The target is a bacterial DUF1818 domain-containing protein.

Target sequence: MERLIKSGVGWRIGWNPHAAEYKGLIGTDDWAIELTEAELNEFCRLLAQLADTMKQLTAELMDEEKIACEAESDLLWMEVEGYPHEYSLRFILNTGRCAEGKWNASAIPGLLQAARMLKVF

Starting nanobody, numbered sequentially along the chain: QVQLVESGGGSVQAGGSLRLSCAASGRISSGYGFAWFRQAPGKERENVAVINGTGGIKYYAESVKGRFTISRDNAKNTVYLQMNSLKPEDTAVYYCAAGNTGNRFGVSASYFDYWGQGTQVTVSS

Backbone model:
């Protein structure tokens, strides 16, 4: 199994199967946070759910209202905020490490695509 | 058929809190999503919050984000709206709504087939 890091402007996501505990990585150009395998899997799952929700809302929001959607599991909380076609992402770990991060809207399409591709492993 | 009965409305001073409840009865499945709408005098009805059929996704209008929380108790077929840090602008009749949305997600009033009769919330300054 090989280490994998994908990145774009304002985002990066990685997988290192050889790490003892923190096999996952998420971040931006300026910061990164190590994640356990379970935390990375939940990050990718909740991000996809929120992105699907925002896509469905495109047909609903004729006036382009700003909105917020959130999703949560035992491991983390995530929120998208903005317009259904252009939104930022914020997350907070619910574990004892209490880490949090935010991505600007421009980073979301690349981050989402990369997160979906990581599930191939 | 689904029947919805709201409760918990009332008068409160600005900065206060209220918890609205919506008891649902009839043919309810896990695919039913729920929403809270409100209508202030002289204004159009607006969506406040939605919780999808599986309960994993919540939506909030910007005007209530961070102050209101939607939740559901599937064992009791009850949906709640916890309203904190209330403002005079929150004064309205609040309606619970339900639709068999499954894993789909919508926020417009037409997406919801069943409606309660509403409960008045009044926030004084």
């Amino acid at each position: 199994m090989e280490r994998l890091i994908k990145s774009g402007v304002g985002w990066r996501i990685g997988w290192n199967p050889h790490a003892a505990e923190y096999k996952g990585l998420i971040g931006t150009d300026d910061w990164a946070i190590e994640l356990t395998e379970a935390e990375l899997n939940e990050f990718c799952r909740l991000l996809a759910q929120l992105a699907d929700t925002m896509k469905q809302l495109t047909a609903e929001l004729m006036d382009e209202e700003k909105i917020a959607c959130e999703a949560e599991s035992d491991l983390l909380w995530m929120e998208v905020e903005g317009y259904p076609h252009e939104y930022s992402l914020r997350f907070i770990l619910n574990t004892g490490r209490c880490a949090e991060g935010k991505w600007n809207a421009s980073a979301i399409p690349g981050l989402l695509q990369a997160a979906r591709m990581l599930k191939v492993f | 058929q689904v029947q919805l009965v709201e409760s918990g409305g009332g008068s409160v001073q600005a900065g206060g809190s209220l918890r609205l409840s919506c008891a649902a009865s009839g043919r309810i499945s896990s695919g039913y999503g729920f929403a809270w709408f409100r209508q202030a005098p002289g204004k159009e009805r607006e969506n406040v919050a939605v919780i999808n059929g599986t309960g994993g996704i919540k939506y909030y209008a910007e005007s209530v984000k961070g102050r209101f929380t939607i939740s559901r108790d599937n064992a009791k077929n009850t949906v709640y709206l916890q309203m904190n840090s209330l403002k005079p602008e929150d004064t309205a009749v609040y309606y619970c709504a339900a639709g068999n949305t499954g894993n789909r997600f919508g926020v417009s009033a037409s997406y919801f087939d069943y409606w309660g009769q509403g409960t008045q919330v009044t926030v004084s300054s």

All structures and binding changes here are a computer model's predictions, not measurements.

The first mutant carries Tyr59Thr in the binder's CDR2, where tyrosine rests against target Leu57, Ile67 and Cys69. The swap is predicted to be strongly beneficial, and this mutant becomes the reference. Threonine keeps the contacts with Ile67 and Cys69, both on a target strand, and gives up Leu57 on the helix. A short, β-branched side chain probably fits here with less crowding than a ring.

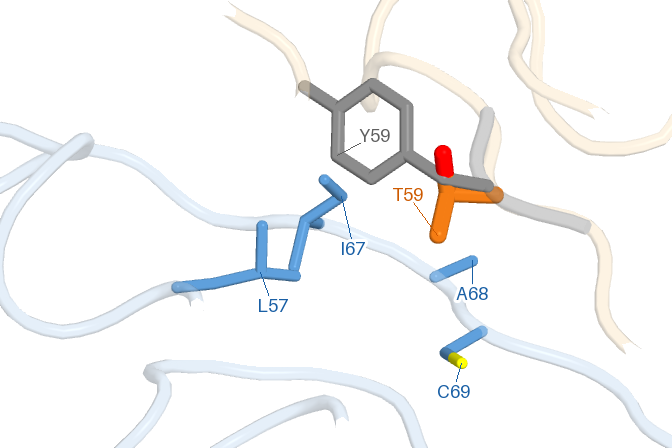
Tyr59Thr beside target Leu57, Ile67 and Cys69, with the old side chain gray, the new one orange and target residues blue. Each close-up shows one of several predicted models, with close polar atoms joined by dashes; the text goes by what most predictions agree on, which may be fewer bonds.

Next, Gly56Thr in CDR2 is paired with Arg104Tyr in CDR3. The glycine only grazes target Glu70, Ala71 and Glu72, and the arginine brushes target Gln56. The pair is predicted to be deleterious. Thr56 forms a backbone hydrogen bond with Glu72, while Tyr104 finds no lasting partner. Losing glycine's flexibility may outweigh the new bond, though either swap could be responsible.

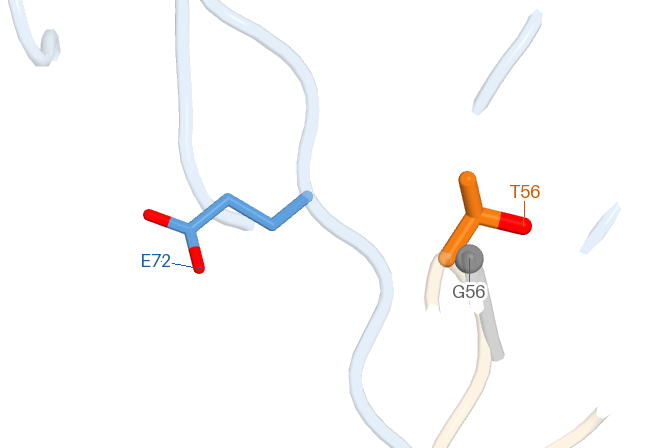
Gly56Thr near target Glu72.

Ile57Val shortens a CDR2 side chain that sits against target Ala71, and Arg104Lys alters the residue skimming target Gln56. The model predicts a deleterious effect. Lys104 behaves much like arginine, but Val57 leaves Ala71 for Gln49 on the target helix. That lost hydrophobic contact is a plausible cause, although the swaps are not tested separately.

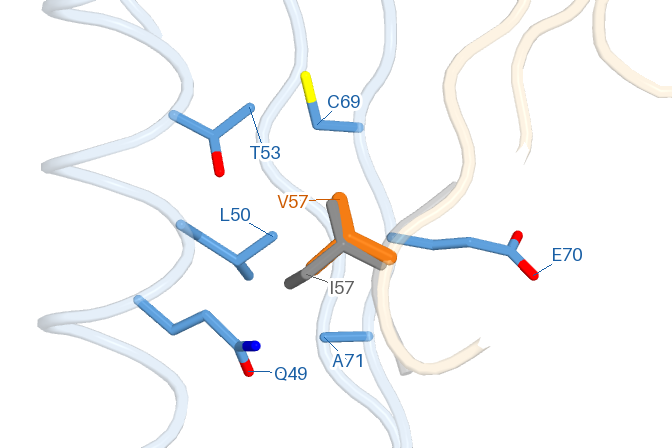
Ile57Val among target Gln49, Cys69 and Ala71.

Gly56Asn and Ile57Ser put polar side chains where the binder skirts target Glu70 to Glu72 and leans on Ala71. This mutant is predicted to be strongly deleterious. The model cannot place it reliably on the target, so its contacts are unknown. Removing the hydrophobic side chain at 57 may contribute.

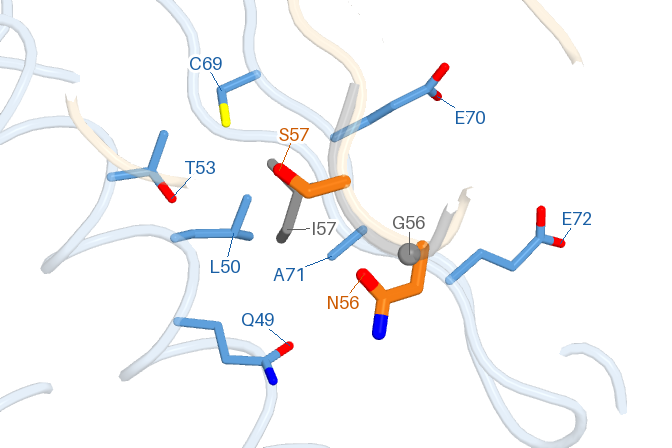
Gly56Asn and Ile57Ser, laid onto the reference pose, near target Gln49, Ala71 and Glu72.

In CDR3, Gly106Phe comes with Val107Ser. Gly106 lightly touches target Leu57 and Glu60, while Val107 packs against that leucine and bonds to Glu60 through its backbone. A strongly deleterious change is predicted. Phe106 lies against Glu60, and Ser107 adds a hydrogen bond to it but loses the leucine. Elsewhere, binder Arg104 settles against target Gln56, binder Ile57 leaves target Ala71, and binder Glu62 nears the like-charged target Glu81. Bulk in the loop may be shifting the whole binder.

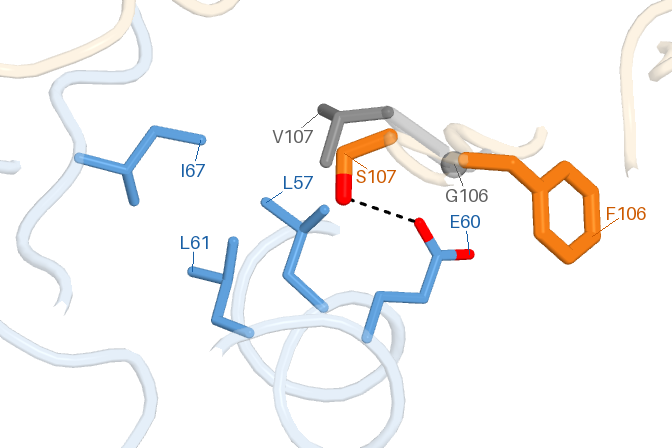
Gly106Phe and Val107Ser beside target Leu57 and Glu60.

Gly106Glu changes the same glycine, now alongside Tyr111Asn, which replaces a CDR3 tyrosine that packs against and hydrogen-bonds to target Glu60. The prediction is strongly deleterious. Asn111 keeps the hydrogen bond, but Glu106 brings a negative charge close to Glu60, and binder Ile57 again loses target Ala71. Repulsion probably adds to the cost of replacing glycine.

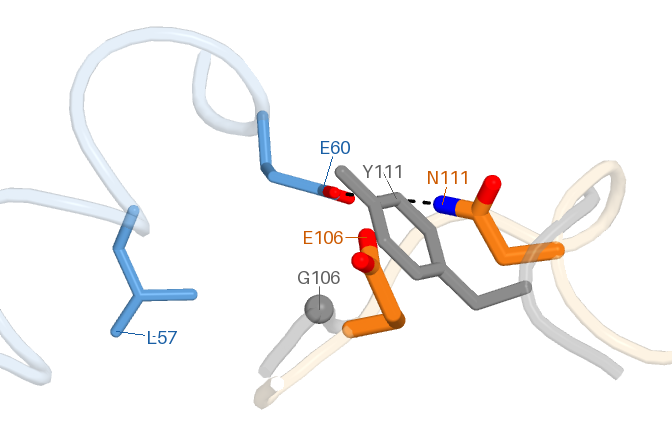
Gly106Glu and Tyr111Asn near target Leu57 and Glu60.

Gly106Val alone puts a modest, uncharged side chain where glycine grazes target Leu57 and Glu60. It is predicted to be deleterious, even though valine gains packing against Glu60. With phenylalanine, glutamate and valine all appearing in poorer mutants, position 106 seems to need glycine's small size or backbone freedom.

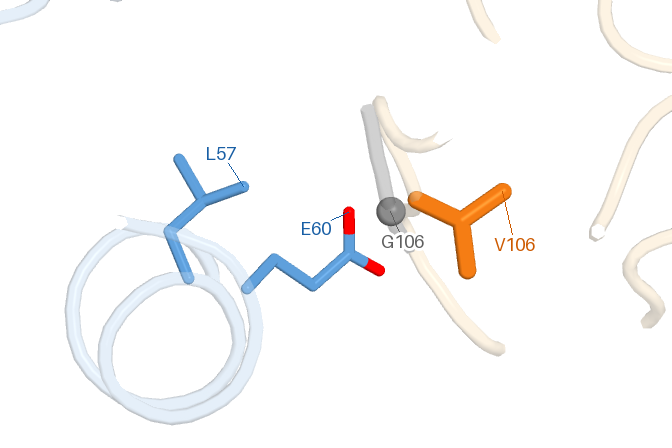
Gly106Val beside target Leu57 and Glu60.

Another CDR3 mutant combines Gly102Ser and Phe105Met. Gly102 has no consistent target contact, whereas Phe105 lies on Thr53 and Leu57 of the target helix and makes a backbone hydrogen bond to Gln56. The combination is predicted to be beneficial, and both swaps enter the reference. Met105 keeps Thr53 and the Gln56 bond but releases Leu57, and Ser102 makes no steady contact. Flexible methionine may sit more easily on the helix, or serine may shape the loop.

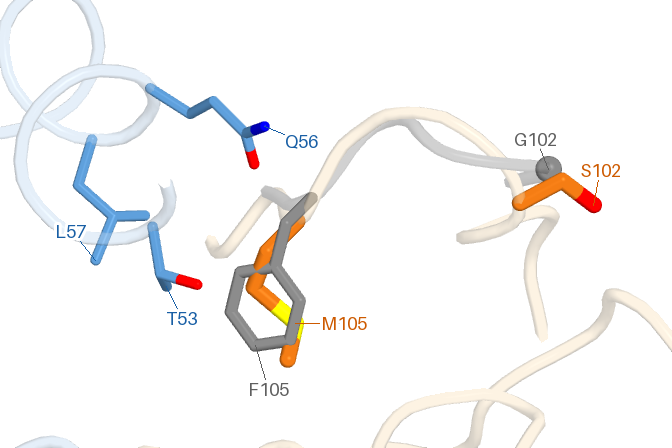
Phe105Met and Gly102Ser, with target Thr53, Gln56 and Leu57.

Ile57Pro replaces the residue resting on target Ala71, and Tyr111Asn the one bonded to target Glu60. Together they are predicted to be strongly deleterious. Asn111 holds its bond, while Pro57 trades Ala71 for Gln49, Thr53 and Cys69. Proline's rigid backbone may suit this stretch poorly, since neighboring binder residues pair with a target strand.

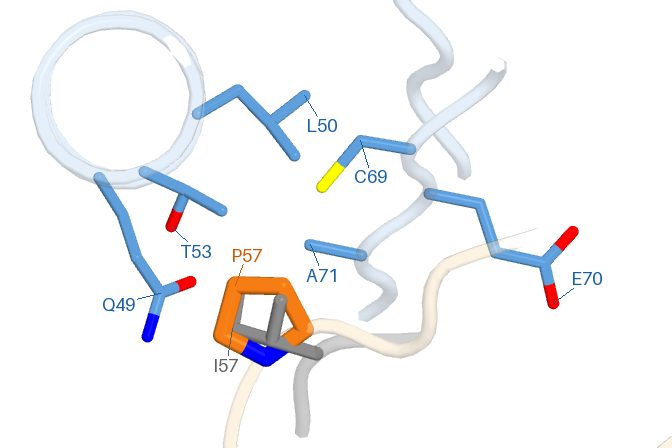
Ile57Pro among target Gln49, Thr53, Cys69 and Ala71.

Val107Phe enlarges a side chain that touches target Leu57 and Glu60, with a backbone bond to the latter. The model rates it deleterious. Phenylalanine keeps all of this and also reaches target Leu61 and Ile67, so the contacts do not explain the result. The ring may simply be a tight fit.

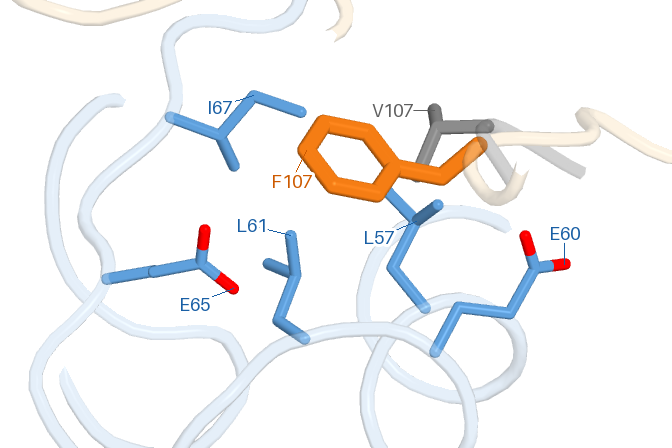
Val107Phe among target Leu57, Glu60, Leu61 and Ile67.

Tyr111Asp puts an acid in place of the tyrosine that packs against and bonds to target Glu60. The swap is predicted to be neutral, and the reference stays. Aspartate loses both interactions and sits near a like charge, so the absence of a penalty suggests that position 111 contributes little.

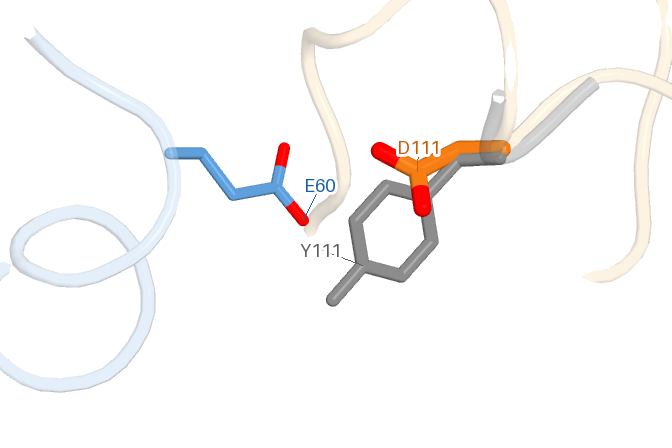
Tyr111Asp near target Glu60.

Gly56Leu and Arg104Leu replace the glycine skirting target Glu70 to Glu72 and the arginine that now rests on target Gln56. Their predicted effect is strongly deleterious. Leu56 makes a backbone bond with Glu72 and Leu104 still touches Gln56, so no lost contact accounts for it. Position 56 may need glycine's flexibility, or leucine may be a poor substitute for the charged arginine.

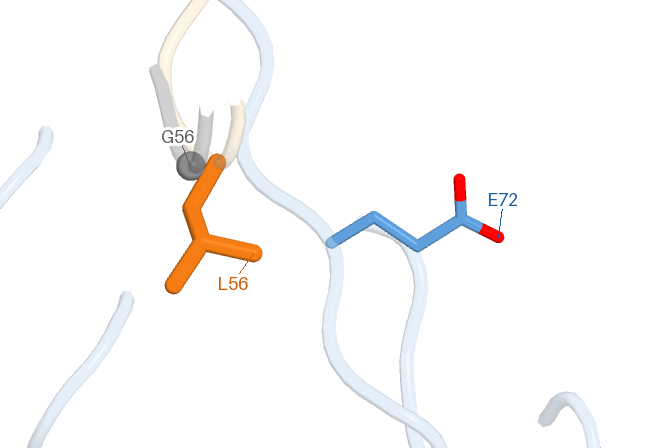
Gly56Leu near target Glu72.

Thr59Met and Met105Trp enlarge the binder residues lying on target Ile67 and Cys69 and on target Thr53, respectively. This mutant is predicted to be strongly deleterious. Met59 reaches target Leu57, as tyrosine did, and Trp105 adds packing on Gln56. However, binder Ile57 slips from target Ala71 to Gln49, and binder Val107 loses both target Leu57 and its bond to Glu60. The added bulk probably displaces neighboring contacts.

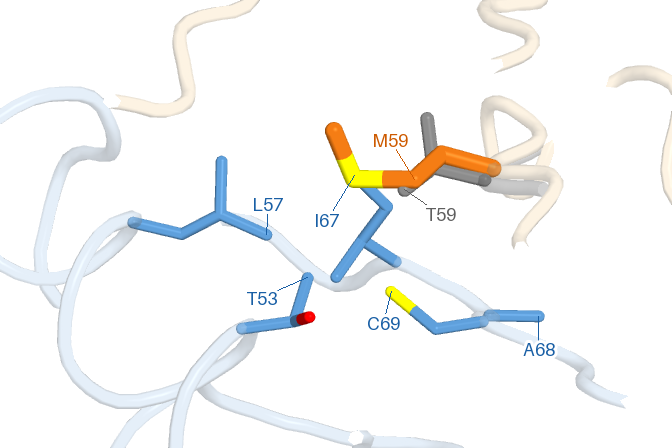
Thr59Met among target Leu57, Ile67 and Cys69.

Met105Asn and Tyr111Asn change the residues contacting target Thr53 and Gln56, and target Glu60, respectively. The prediction is neutral, so neither is adopted here. Asn105 still touches Thr53 and hydrogen-bonds to Gln56. Asn111 bonds to Glu60, though binder Ser108 loses a hydrogen bond there. Position 105 apparently need not be hydrophobic.

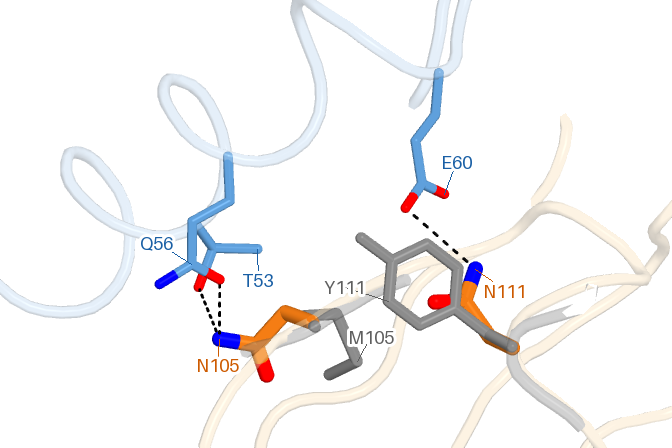
Met105Asn and Tyr111Asn with target Thr53, Gln56 and Glu60.

Ile57Leu reshapes the side chain on target Ala71, accompanied by Tyr111Asn beside target Glu60. The pair is predicted to be beneficial and becomes the reference. The new leucine keeps Ala71 and adds target Cys69, while Asn111 again bonds to Glu60 as binder Ser108 loses a bond to it. Given the tolerance at 111, better hydrophobic packing at 57 is the likelier cause, though it is not isolated.

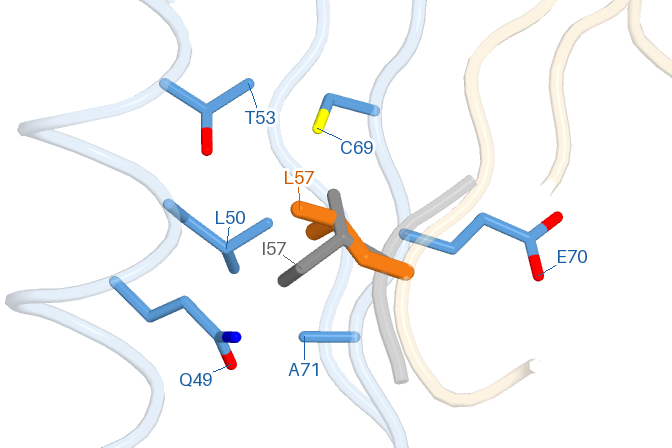
Ile57Leu among target Gln49, Cys69 and Ala71.

Gly56Val and Leu57Phe alter the glycine, whose backbone now bonds to target Glu72, and the leucine on target Cys69 and Ala71. A strongly deleterious effect is predicted. Val56 keeps the bond and binder Lys58 gains packing on target Glu70, but Phe57 gives up Cys69 and extends to target Gln49 and Leu50. The ring may be too large, and losing glycine may also hurt.

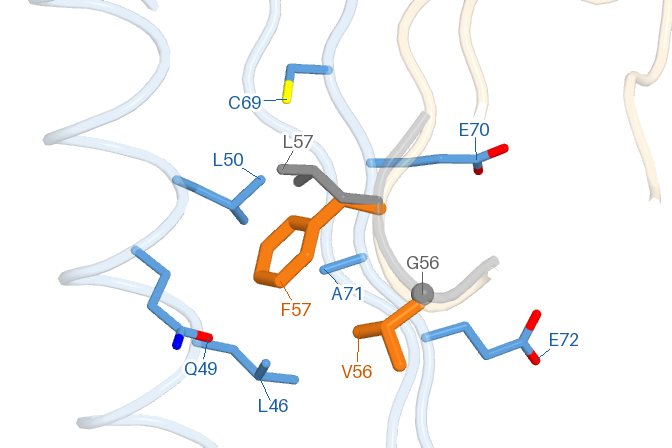
Gly56Val and Leu57Phe near target Gln49, Leu50, Cys69, Ala71 and Glu72.

The best design carries Ile57Leu, Tyr59Thr, Gly102Ser, Phe105Met and Tyr111Asn. It has a confidently modelled interface and is predicted to bind far better than the starting nanobody.

Its sequence: QVQLVESGGGSVQAGGSLRLSCAASGRISSGYGFAWFRQAPGKERENVAVINGTGGLKTYAESVKGRFTISRDNAKNTVYLQMNSLKPEDTAVYYCAAGNTSNRMGVSASNFDYWGQGTQVTVSS

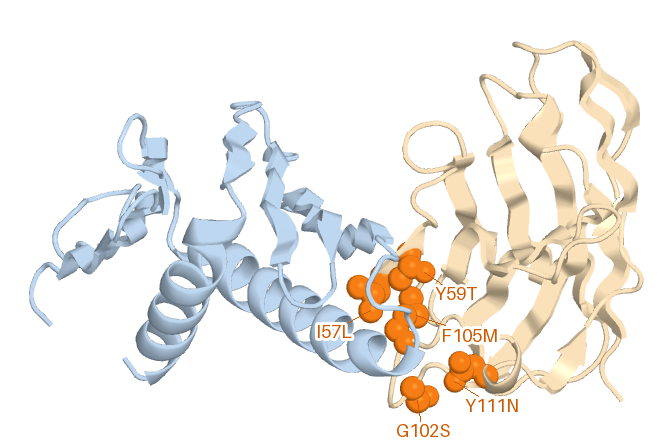
The final complex, with the target pale blue, the binder pale orange and the changed side chains as orange spheres.

Against this target, the predictions favor a binder that pairs with one strand and fits closely against the nearby helix. The backbones of binder Gly56, Lys58 and Tyr60 hydrogen-bond to target Glu72, Glu70 and Ala68, and binder Lys65 forms salt bridges with target Glu79 and Glu81. Between these backbone bonds, the preferred side chains are leucine at binder position 57, on target Cys69 and Ala71, and compact threonine at 59, on target Ile67 and Cys69.

In CDR3, the predictions favor methionine or asparagine at 105, by target Thr53 and Gln56, and valine at 107, on target Leu57. The backbones of binder residues 107 and 108 bond to target Glu60, while position 111 tolerates varied side chains. Glycine is best kept at 106 and probably at 56, although the latter is never changed alone. The main things to avoid appear to be extra bulk at 57, 59, 105 and 107, and swaps that draw binder residue 57 away from target Ala71. Several larger side chains touch more of the target yet belong to mutants predicted to bind less well.